# Designing a minibinder against a SigE family sigma factor

The surface in question is a largely helical face of a SigE family RNA polymerase sigma factor from Actinomycetes, where aliphatic and aromatic side chains lie beside charged ones. Every structure and effect described here is predicted, and no binding measurements are involved.

Target sequence: MHATQRQEYVDFVTAATPKLRRTAYLLTGGDAHRADDVVQQTLTRLYVQWGRARAADDIGAYVHRMLVNAFRQERRARWFGVRLLDRPPEPEPGGAPPTDAVVDTVAVRAALAAVPPGQRVVLVLRFYADLSVEQTAEVLGCSAGNVKSQTARGLAALRRQLPLADPTEVTR

Starting binder, 76 residues: LIKLLARIYLAGLDIAYGGVGVDFDVDSDDDEEAYESLRRALSAKASDPDLSADVRRQIARRGARMLRRLRAIMEQ

Predicted structure:
């Protein structure tokens, strides 16, 4: 009984971790160390709540909500500055983007890193995770109007990157 | 913009279906060309015989939804 639940957790985590790391990597603006911390928090909480999570109608959505909450909590801690001043800036080779990801990972990361974090979360959920406005609102715990507003602002932020990413602007 | 959003979507699709790359060959930053290139890439993947029929159907369904979102953005 307990061995079966533990094995189910291990099997799920093994399959889900690559996507969770990638999502967290994008959310943090390409900070692999922060992404690993967010994922570790998520997996720790998932272990504690495994009974509830395994019974959920949509375990994927359950885990995405946990990941976003862990990211928000990590971001709030950085805002208060309690831990930020002593954080070493060392990139972890094991924390680098998965090499099985296409070369476009670098370009995607750079573009999303230029977007404010709140808007970045919405863009990642809407386009990387392919969630609807309503699904994104549910994950974020906010209104659909807020999701639409943050999507529009995120798209505008991406458009402001045009001089760096769009050489055809020269002809105008 | 559309080229970038397409790359974000394809990165997520690639991870979801086991890392089988979608061939997205856009040299132009023109939004209509990027949209059309994404549509062609998704169509090719939805017909890929190396994928199961269920995976192909999901790619087609999700791809059509994303293309509608991108078209709406282009019209603004």

The starting binder cannot be placed reliably on the target. All substitutions are made in the binder, and each mutant is built from and compared with the incumbent, the best design so far.

## The binder's first and third helices

What does p.Ile15Ala + p.Arg62Phe + p.Ile73Leu do? Predicted binding is reduced. Helix 1 loses bulk and helix 3 loses a charge, but neither design has a dependable pose, so contacts cannot explain the result.

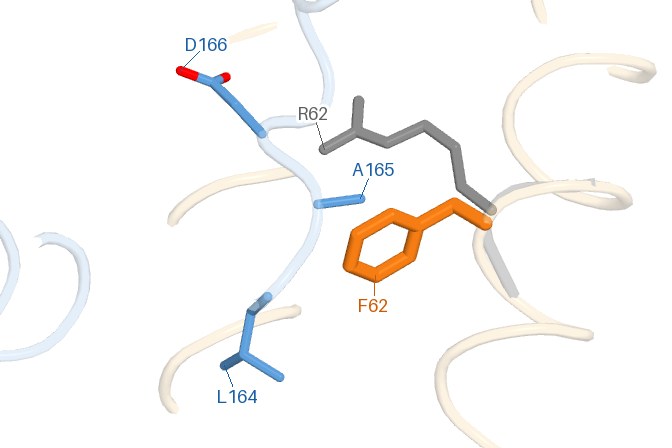
Binder p.Arg62Phe near target Leu164, Ala165 and Asp166, with the old binder laid onto the new pose; the old side chain is gray, the new one orange and target residues blue. Each close-up shows one of several predicted models, with close polar atoms joined by dashes; a bond that most other predictions lack is treated as absent in the text.

How does p.Leu4Val + p.Leu5Phe + p.Tyr9Glu fare in helix 1? The modelled interface deteriorates. Two hydrophobic side chains change shape and a ring gives way to an acid, but placement stays uncertain and the cause is unknown.

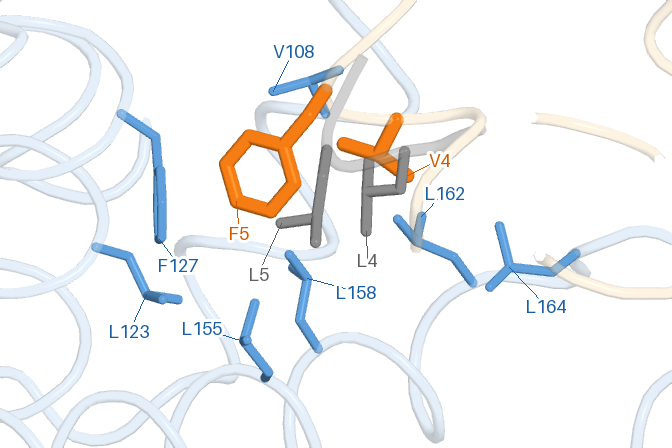
Binder p.Leu4Val + p.Leu5Phe with target Val108, Phe127, Leu155 and Leu158.

What follows from p.Asp29Glu + p.Arg65Gln + p.Arg69Gln? Predicted binding is reduced. A loop acid lengthens and helix 3 gives up two positive charges, again without a trustworthy pose to interpret.

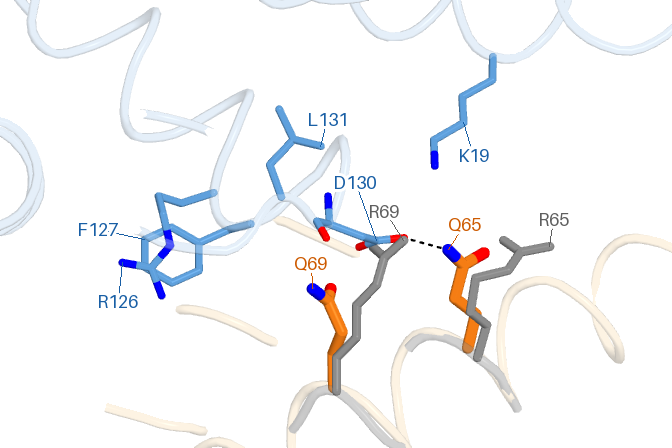
Binder p.Arg65Gln + p.Arg69Gln near target Arg126, Phe127 and Asp130, with the old binder laid onto the new pose.

What about p.Ile73Leu alone? The modelled interface deteriorates. Only the branching of a helix 3 side chain changes, and the pose is too doubtful to show why that matters. The starting design remains the incumbent.

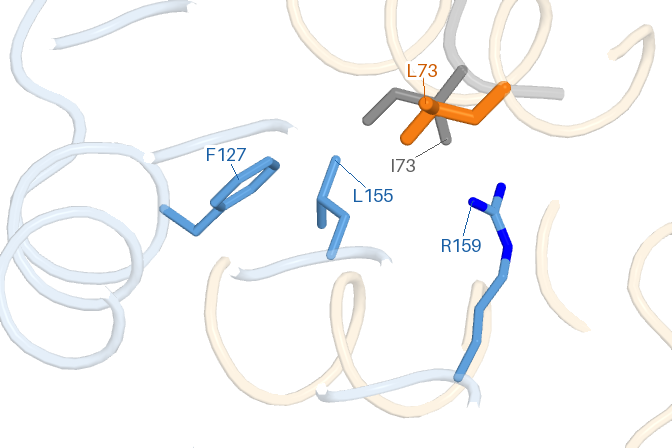
Binder p.Ile73Leu with target Phe127, Leu155 and Arg159.

## Around target Phe127

How does helix 1 respond to p.Leu4Met + p.Tyr9Val + p.Asp14Pro? The modelled interface improves, and this mutant becomes the incumbent. A credible pose emerges, with binder Met4 lying against target Val108, Ala111, Leu158 and Leu162, a hydrophobic patch suited to its flexible, nonpolar chain. Binder Val9 grazes target Phe127, while Pro14 has no lasting partner. No single substitution can take the credit.

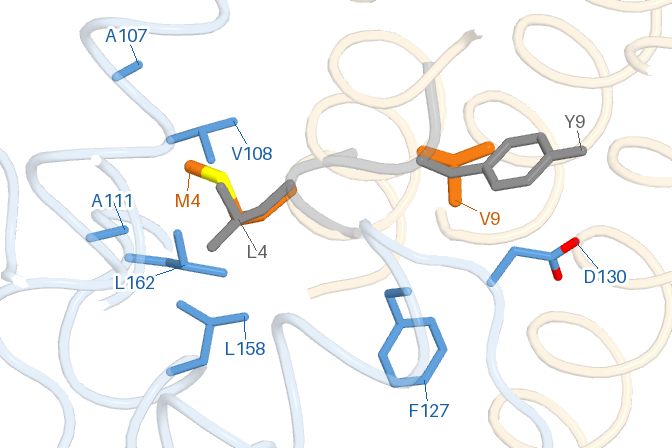
Binder p.Leu4Met + p.Tyr9Val with target Val108, Ala111, Phe127, Leu158 and Leu162.

What comes of p.Val9Met + p.Arg69Lys + p.Arg71Glu? Predicted binding is improved, and all three are carried forward. Binder Met9 rests against target Phe127, which the shorter valine only brushed. In helix 3, Lys69 keeps arginine's salt bridge to target Asp130 and hydrogen bond to the Arg126 backbone, trading the bond to Leu131 for contact with Phe127. Binder position 71 stays out of contact. Closer packing around the ring may outweigh contacts lost by binder Leu1 and Met66, though the substitutions are not separated.

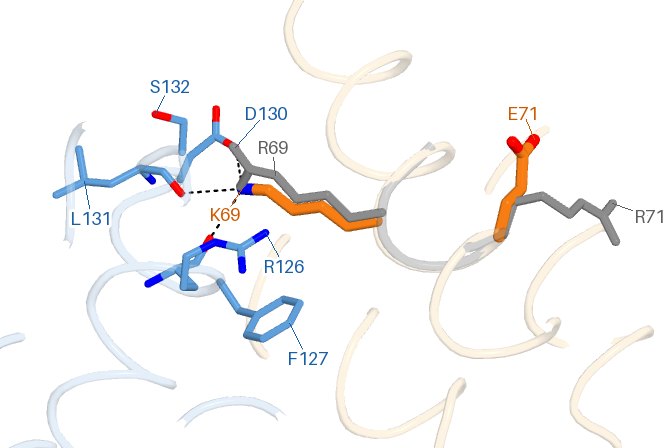
Binder p.Arg69Lys + p.Arg71Glu with target Arg126, Phe127, Asp130 and Leu131.

What is the effect of p.Ile73Ser in helix 3? Predicted binding is reduced. Isoleucine nestles against target Phe127 and Leu155, whereas serine scarcely reaches them. A small polar side chain probably leaves this greasy spot poorly covered.

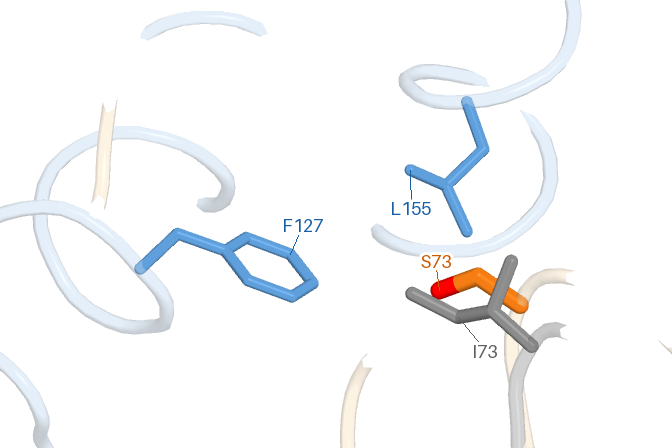
Binder p.Ile73Ser with target Phe127 and Leu155.

## Along the binder's first helix

What happens with p.Pro14Asp, a return to the starting residue? The modelled interface improves greatly, giving a new incumbent. Neither residue holds a contact with the target, so the explanation probably lies within the binder. Proline lacks the backbone NH needed for helical hydrogen bonding, and removing it may steady helix 1.

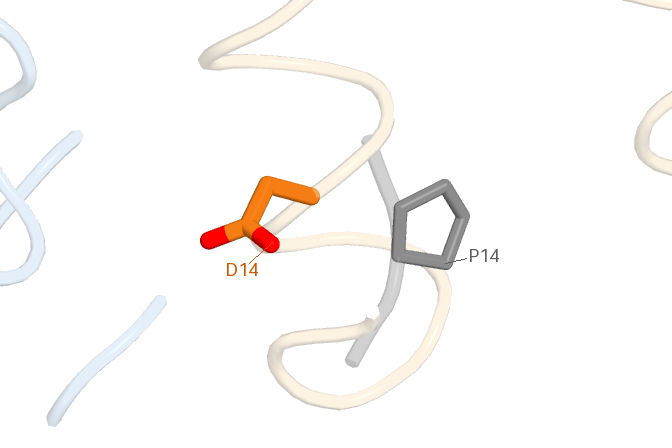
Binder p.Pro14Asp, with no target residue near enough to draw.

Where does p.Ile8Met + p.Gly12Phe + p.Ile73Pro lead? Predicted binding is sharply reduced. The pose shifts, and binder position 8 exchanges target Leu112 and Tyr128 for Leu155 and Leu158. Binder Phe12 presses against target Leu26, Leu112, Phe127 and Tyr128, where glycine only skimmed Tyr128. Binder Pro73 makes a backbone hydrogen bond to target Arg126 but abandons Phe127 and Leu155. The bulky ring may displace helix 1, or proline may distort helix 3.

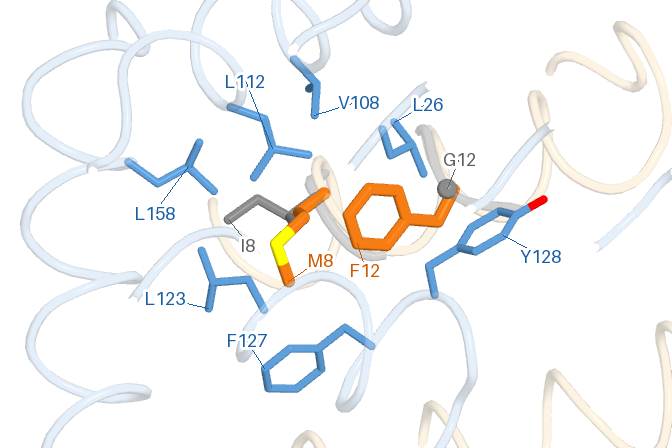
Binder p.Ile8Met + p.Gly12Phe with target Leu26, Leu112, Phe127 and Tyr128, the old binder laid onto the new pose.

How does p.Met4Leu + p.Met9Phe + p.Ala11Asp compare? The modelled interface deteriorates badly. Binder Leu4 loses target Ala107 and Ala111, and position 9 moves from target Phe127 to Asp130, a poor partner for a nonpolar ring. Binder Asp11 stays beside target Tyr128 and gains a salt bridge to Arg22, yet binder Ile15 and Arg62 both let go of Tyr128. Weaker packing at the target's aromatic pair may be responsible.

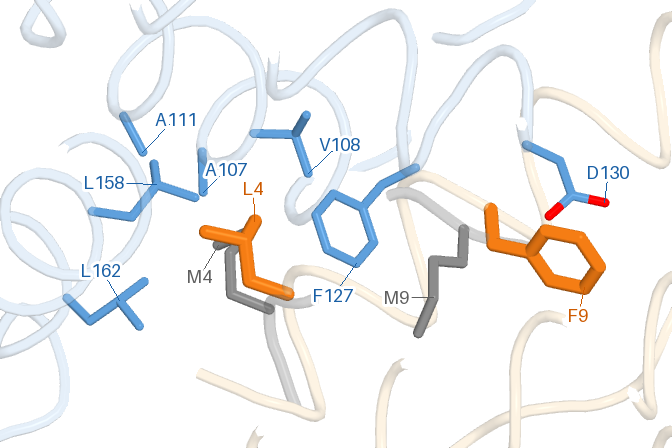
Binder p.Met4Leu + p.Met9Phe with target Val108, Phe127, Asp130 and Leu158.

Does p.Ala16Gly make a difference? Predicted binding is reduced. Alanine's faint contact with target Lys19 disappears, along with the hold of binder Ile15 and Arg62 on target Tyr128. New polar links, from binder Gly12 to target Lys19 and binder Asp14 to target Arg22, evidently do not compensate. Glycine's flexibility may loosen this part of the helix.

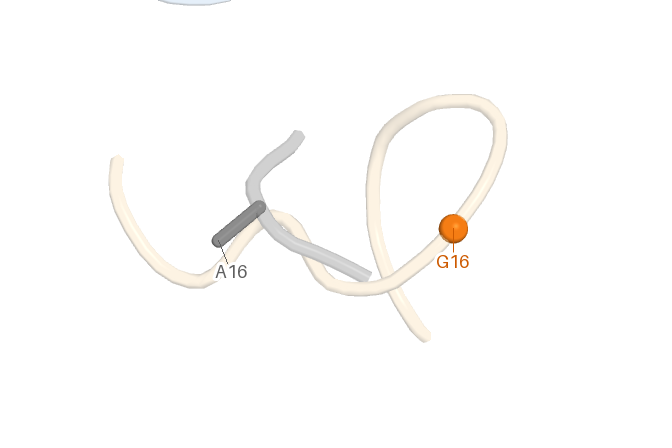
Binder p.Ala16Gly, with the old binder laid onto the new pose and no target residue close enough to draw.

What does p.Met4Leu + p.Gly12Ala + p.Gln58Glu bring? A large deterioration of the modelled interface. Binder Leu4 retains only target Ala111 and Leu158, and position 58 in helix 3 remains out of contact. Binder Ala12 meets target Tyr128 more fully than glycine does, but binder Ala11, Ile15 and Arg62 lose that residue. Even a methyl group may crowd this spot, although it is not tested alone.

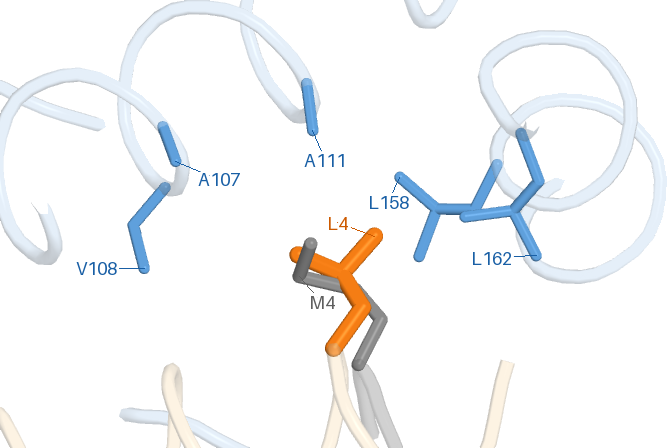
Binder p.Met4Leu with target Ala107, Val108, Ala111, Leu158 and Leu162.

## The charged edges of the site

How does helix 3 take p.Lys69Val? Predicted binding is greatly reduced. In the incumbent, lysine forms a salt bridge with target Asp130 and hydrogen bonds to the backbone of Arg126 and Leu131. Valine keeps only the contact with target Phe127. Those polar links appear to be worth much more than relief from the nearby positive charge of target Arg126.

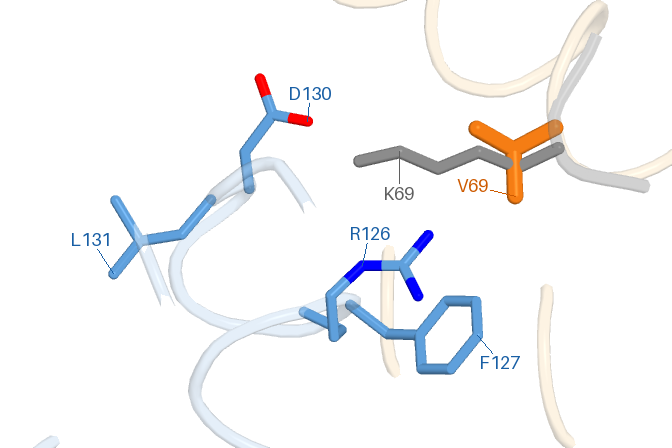
Binder p.Lys69Val with target Arg126, Phe127, Asp130 and Leu131.

And p.Ala11Asp + p.Tyr35Glu + p.Lys69Arg? The modelled interface deteriorates markedly. Binder Arg69 reproduces lysine's contacts, and position 35 in helix 2 engages nothing before or after. Binder Asp11 again pairs with target Arg22, and binder Arg7 with target Asp104, so the contacts offer no clear explanation. Both mutants carrying Asp11 fare poorly, suggesting a cost to placing an acid against target Tyr128, but other substitutions accompany it each time.

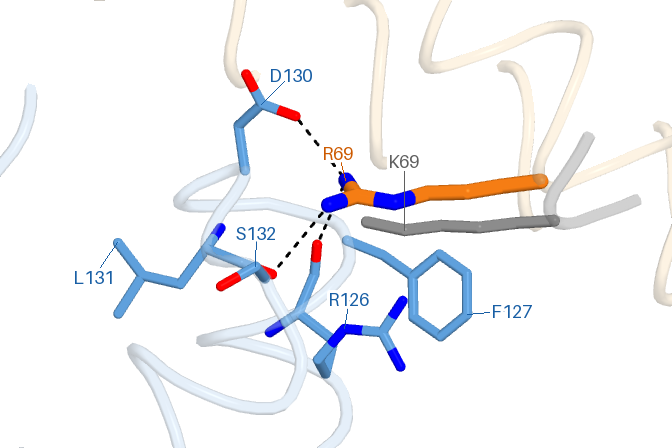
Binder p.Lys69Arg with target Arg126, Phe127, Asp130 and Leu131.

What results from p.Leu1Met + p.Met4Leu + p.Ile15Thr? Predicted binding is improved, and the incumbent takes on all three. At the binder's tip, Met1 keeps target Arg159 and swaps Leu158 and Leu162 for Leu155, while Leu4 narrows its reach to target Ala111 and Leu158. Binder Thr15 preserves isoleucine's contacts with target Lys19 and Tyr128, adds Arg22 and hydrogen bonds to Tyr128. Its hydroxyl plausibly suits this polar edge, though its share of the gain is unknown.

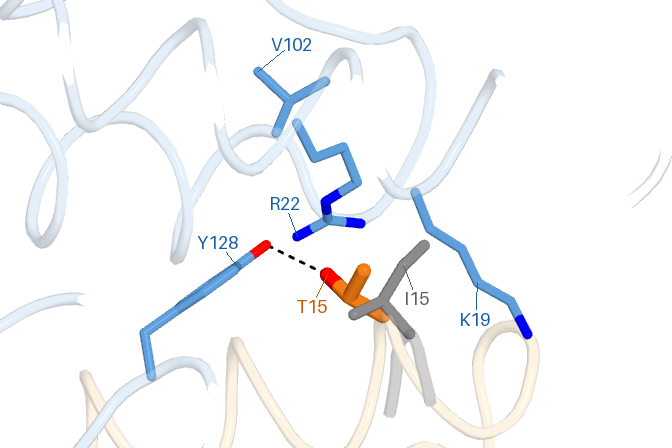
Binder p.Ile15Thr with target Lys19, Arg22 and Tyr128.

## The hydrophobic patch beside target Val108

What does p.Ile8Ser do in helix 1? The modelled interface deteriorates severely. Isoleucine sits among target Val108, Leu112, Phe127 and Tyr128, whereas serine makes only glancing contact with Val108 and Tyr128. Binder Thr15 also loses its packing against that tyrosine. The substitution probably empties a central hydrophobic pocket.

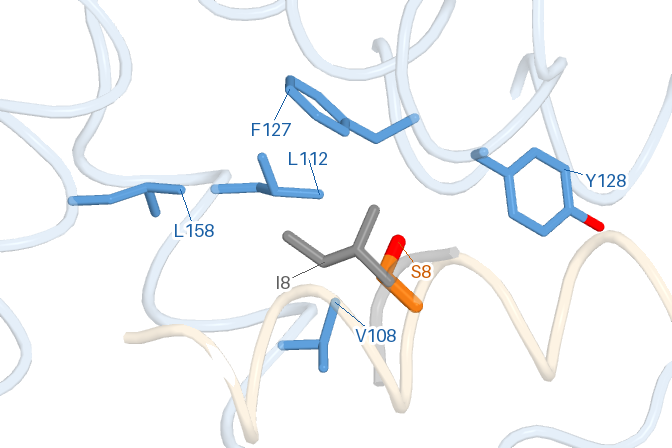
Binder p.Ile8Ser with target Val108, Leu112, Phe127 and Tyr128.

How does p.Leu4Tyr fare one turn away? Predicted binding is reduced. Leucine lies against target Ala111 and Leu158, but tyrosine leaves both for Leu162. Its rigid ring seems to fit less well where leucine and methionine can settle.

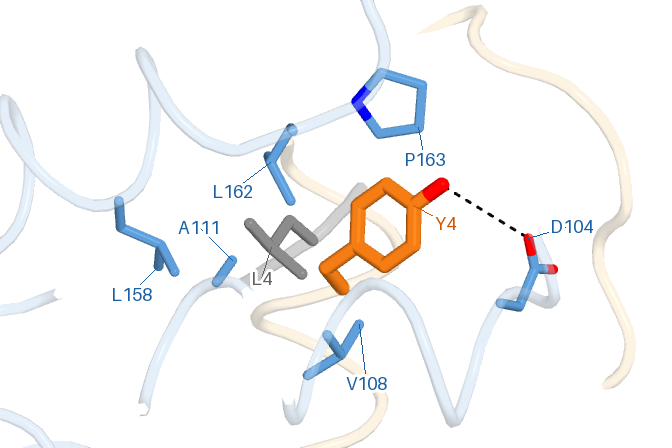
Binder p.Leu4Tyr with target Val108, Ala111, Leu158 and Leu162.

## The interface as a whole

The best design carries p.Leu1Met + p.Tyr9Met + p.Ile15Thr + p.Arg69Lys + p.Arg71Glu relative to the start. Its predicted binding is greatly improved, and its interface is modelled with confidence.

Final binder: MIKLLARIMLAGLDTAYGGVGVDFDVDSDDDEEAYESLRRALSAKASDPDLSADVRRQIARRGARMLRKLEAIMEQ

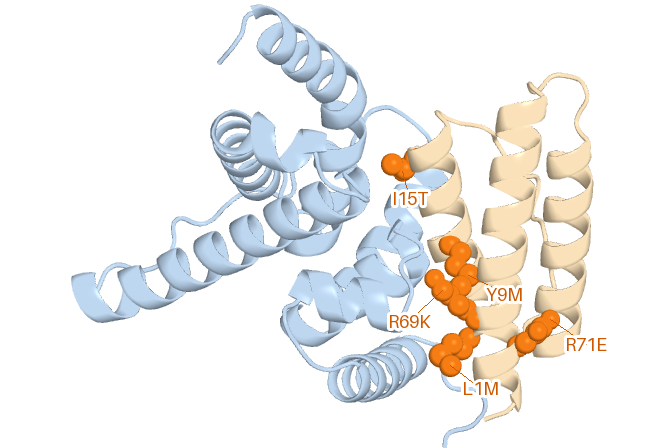
The final complex, with the target pale blue, the binder pale orange and side chains that differ from the start as orange spheres.

The predictions favor nonpolar cover for the target's Phe127, Tyr128 and neighbouring aliphatic residues. Binder Ile8 is central, supported by Ile73 and by leucine or methionine at position 4. Binder Met1, Leu5 and Met9 extend that cover in the final model.

At the edges, they favor a long, positive side chain at binder position 69, reaching target Asp130 and the nearby backbone. Binder Arg65 also pairs with Asp130, while Arg62 and Thr15 hydrogen bond to target Tyr128.

The predictions argue against serine at binder positions 8 and 73, tyrosine at 4, valine at 69, and helix-weakening proline at 14 or glycine at 16. On the less certain evidence of combined substitutions, they also favor keeping Gly12 and avoiding an acid at position 11.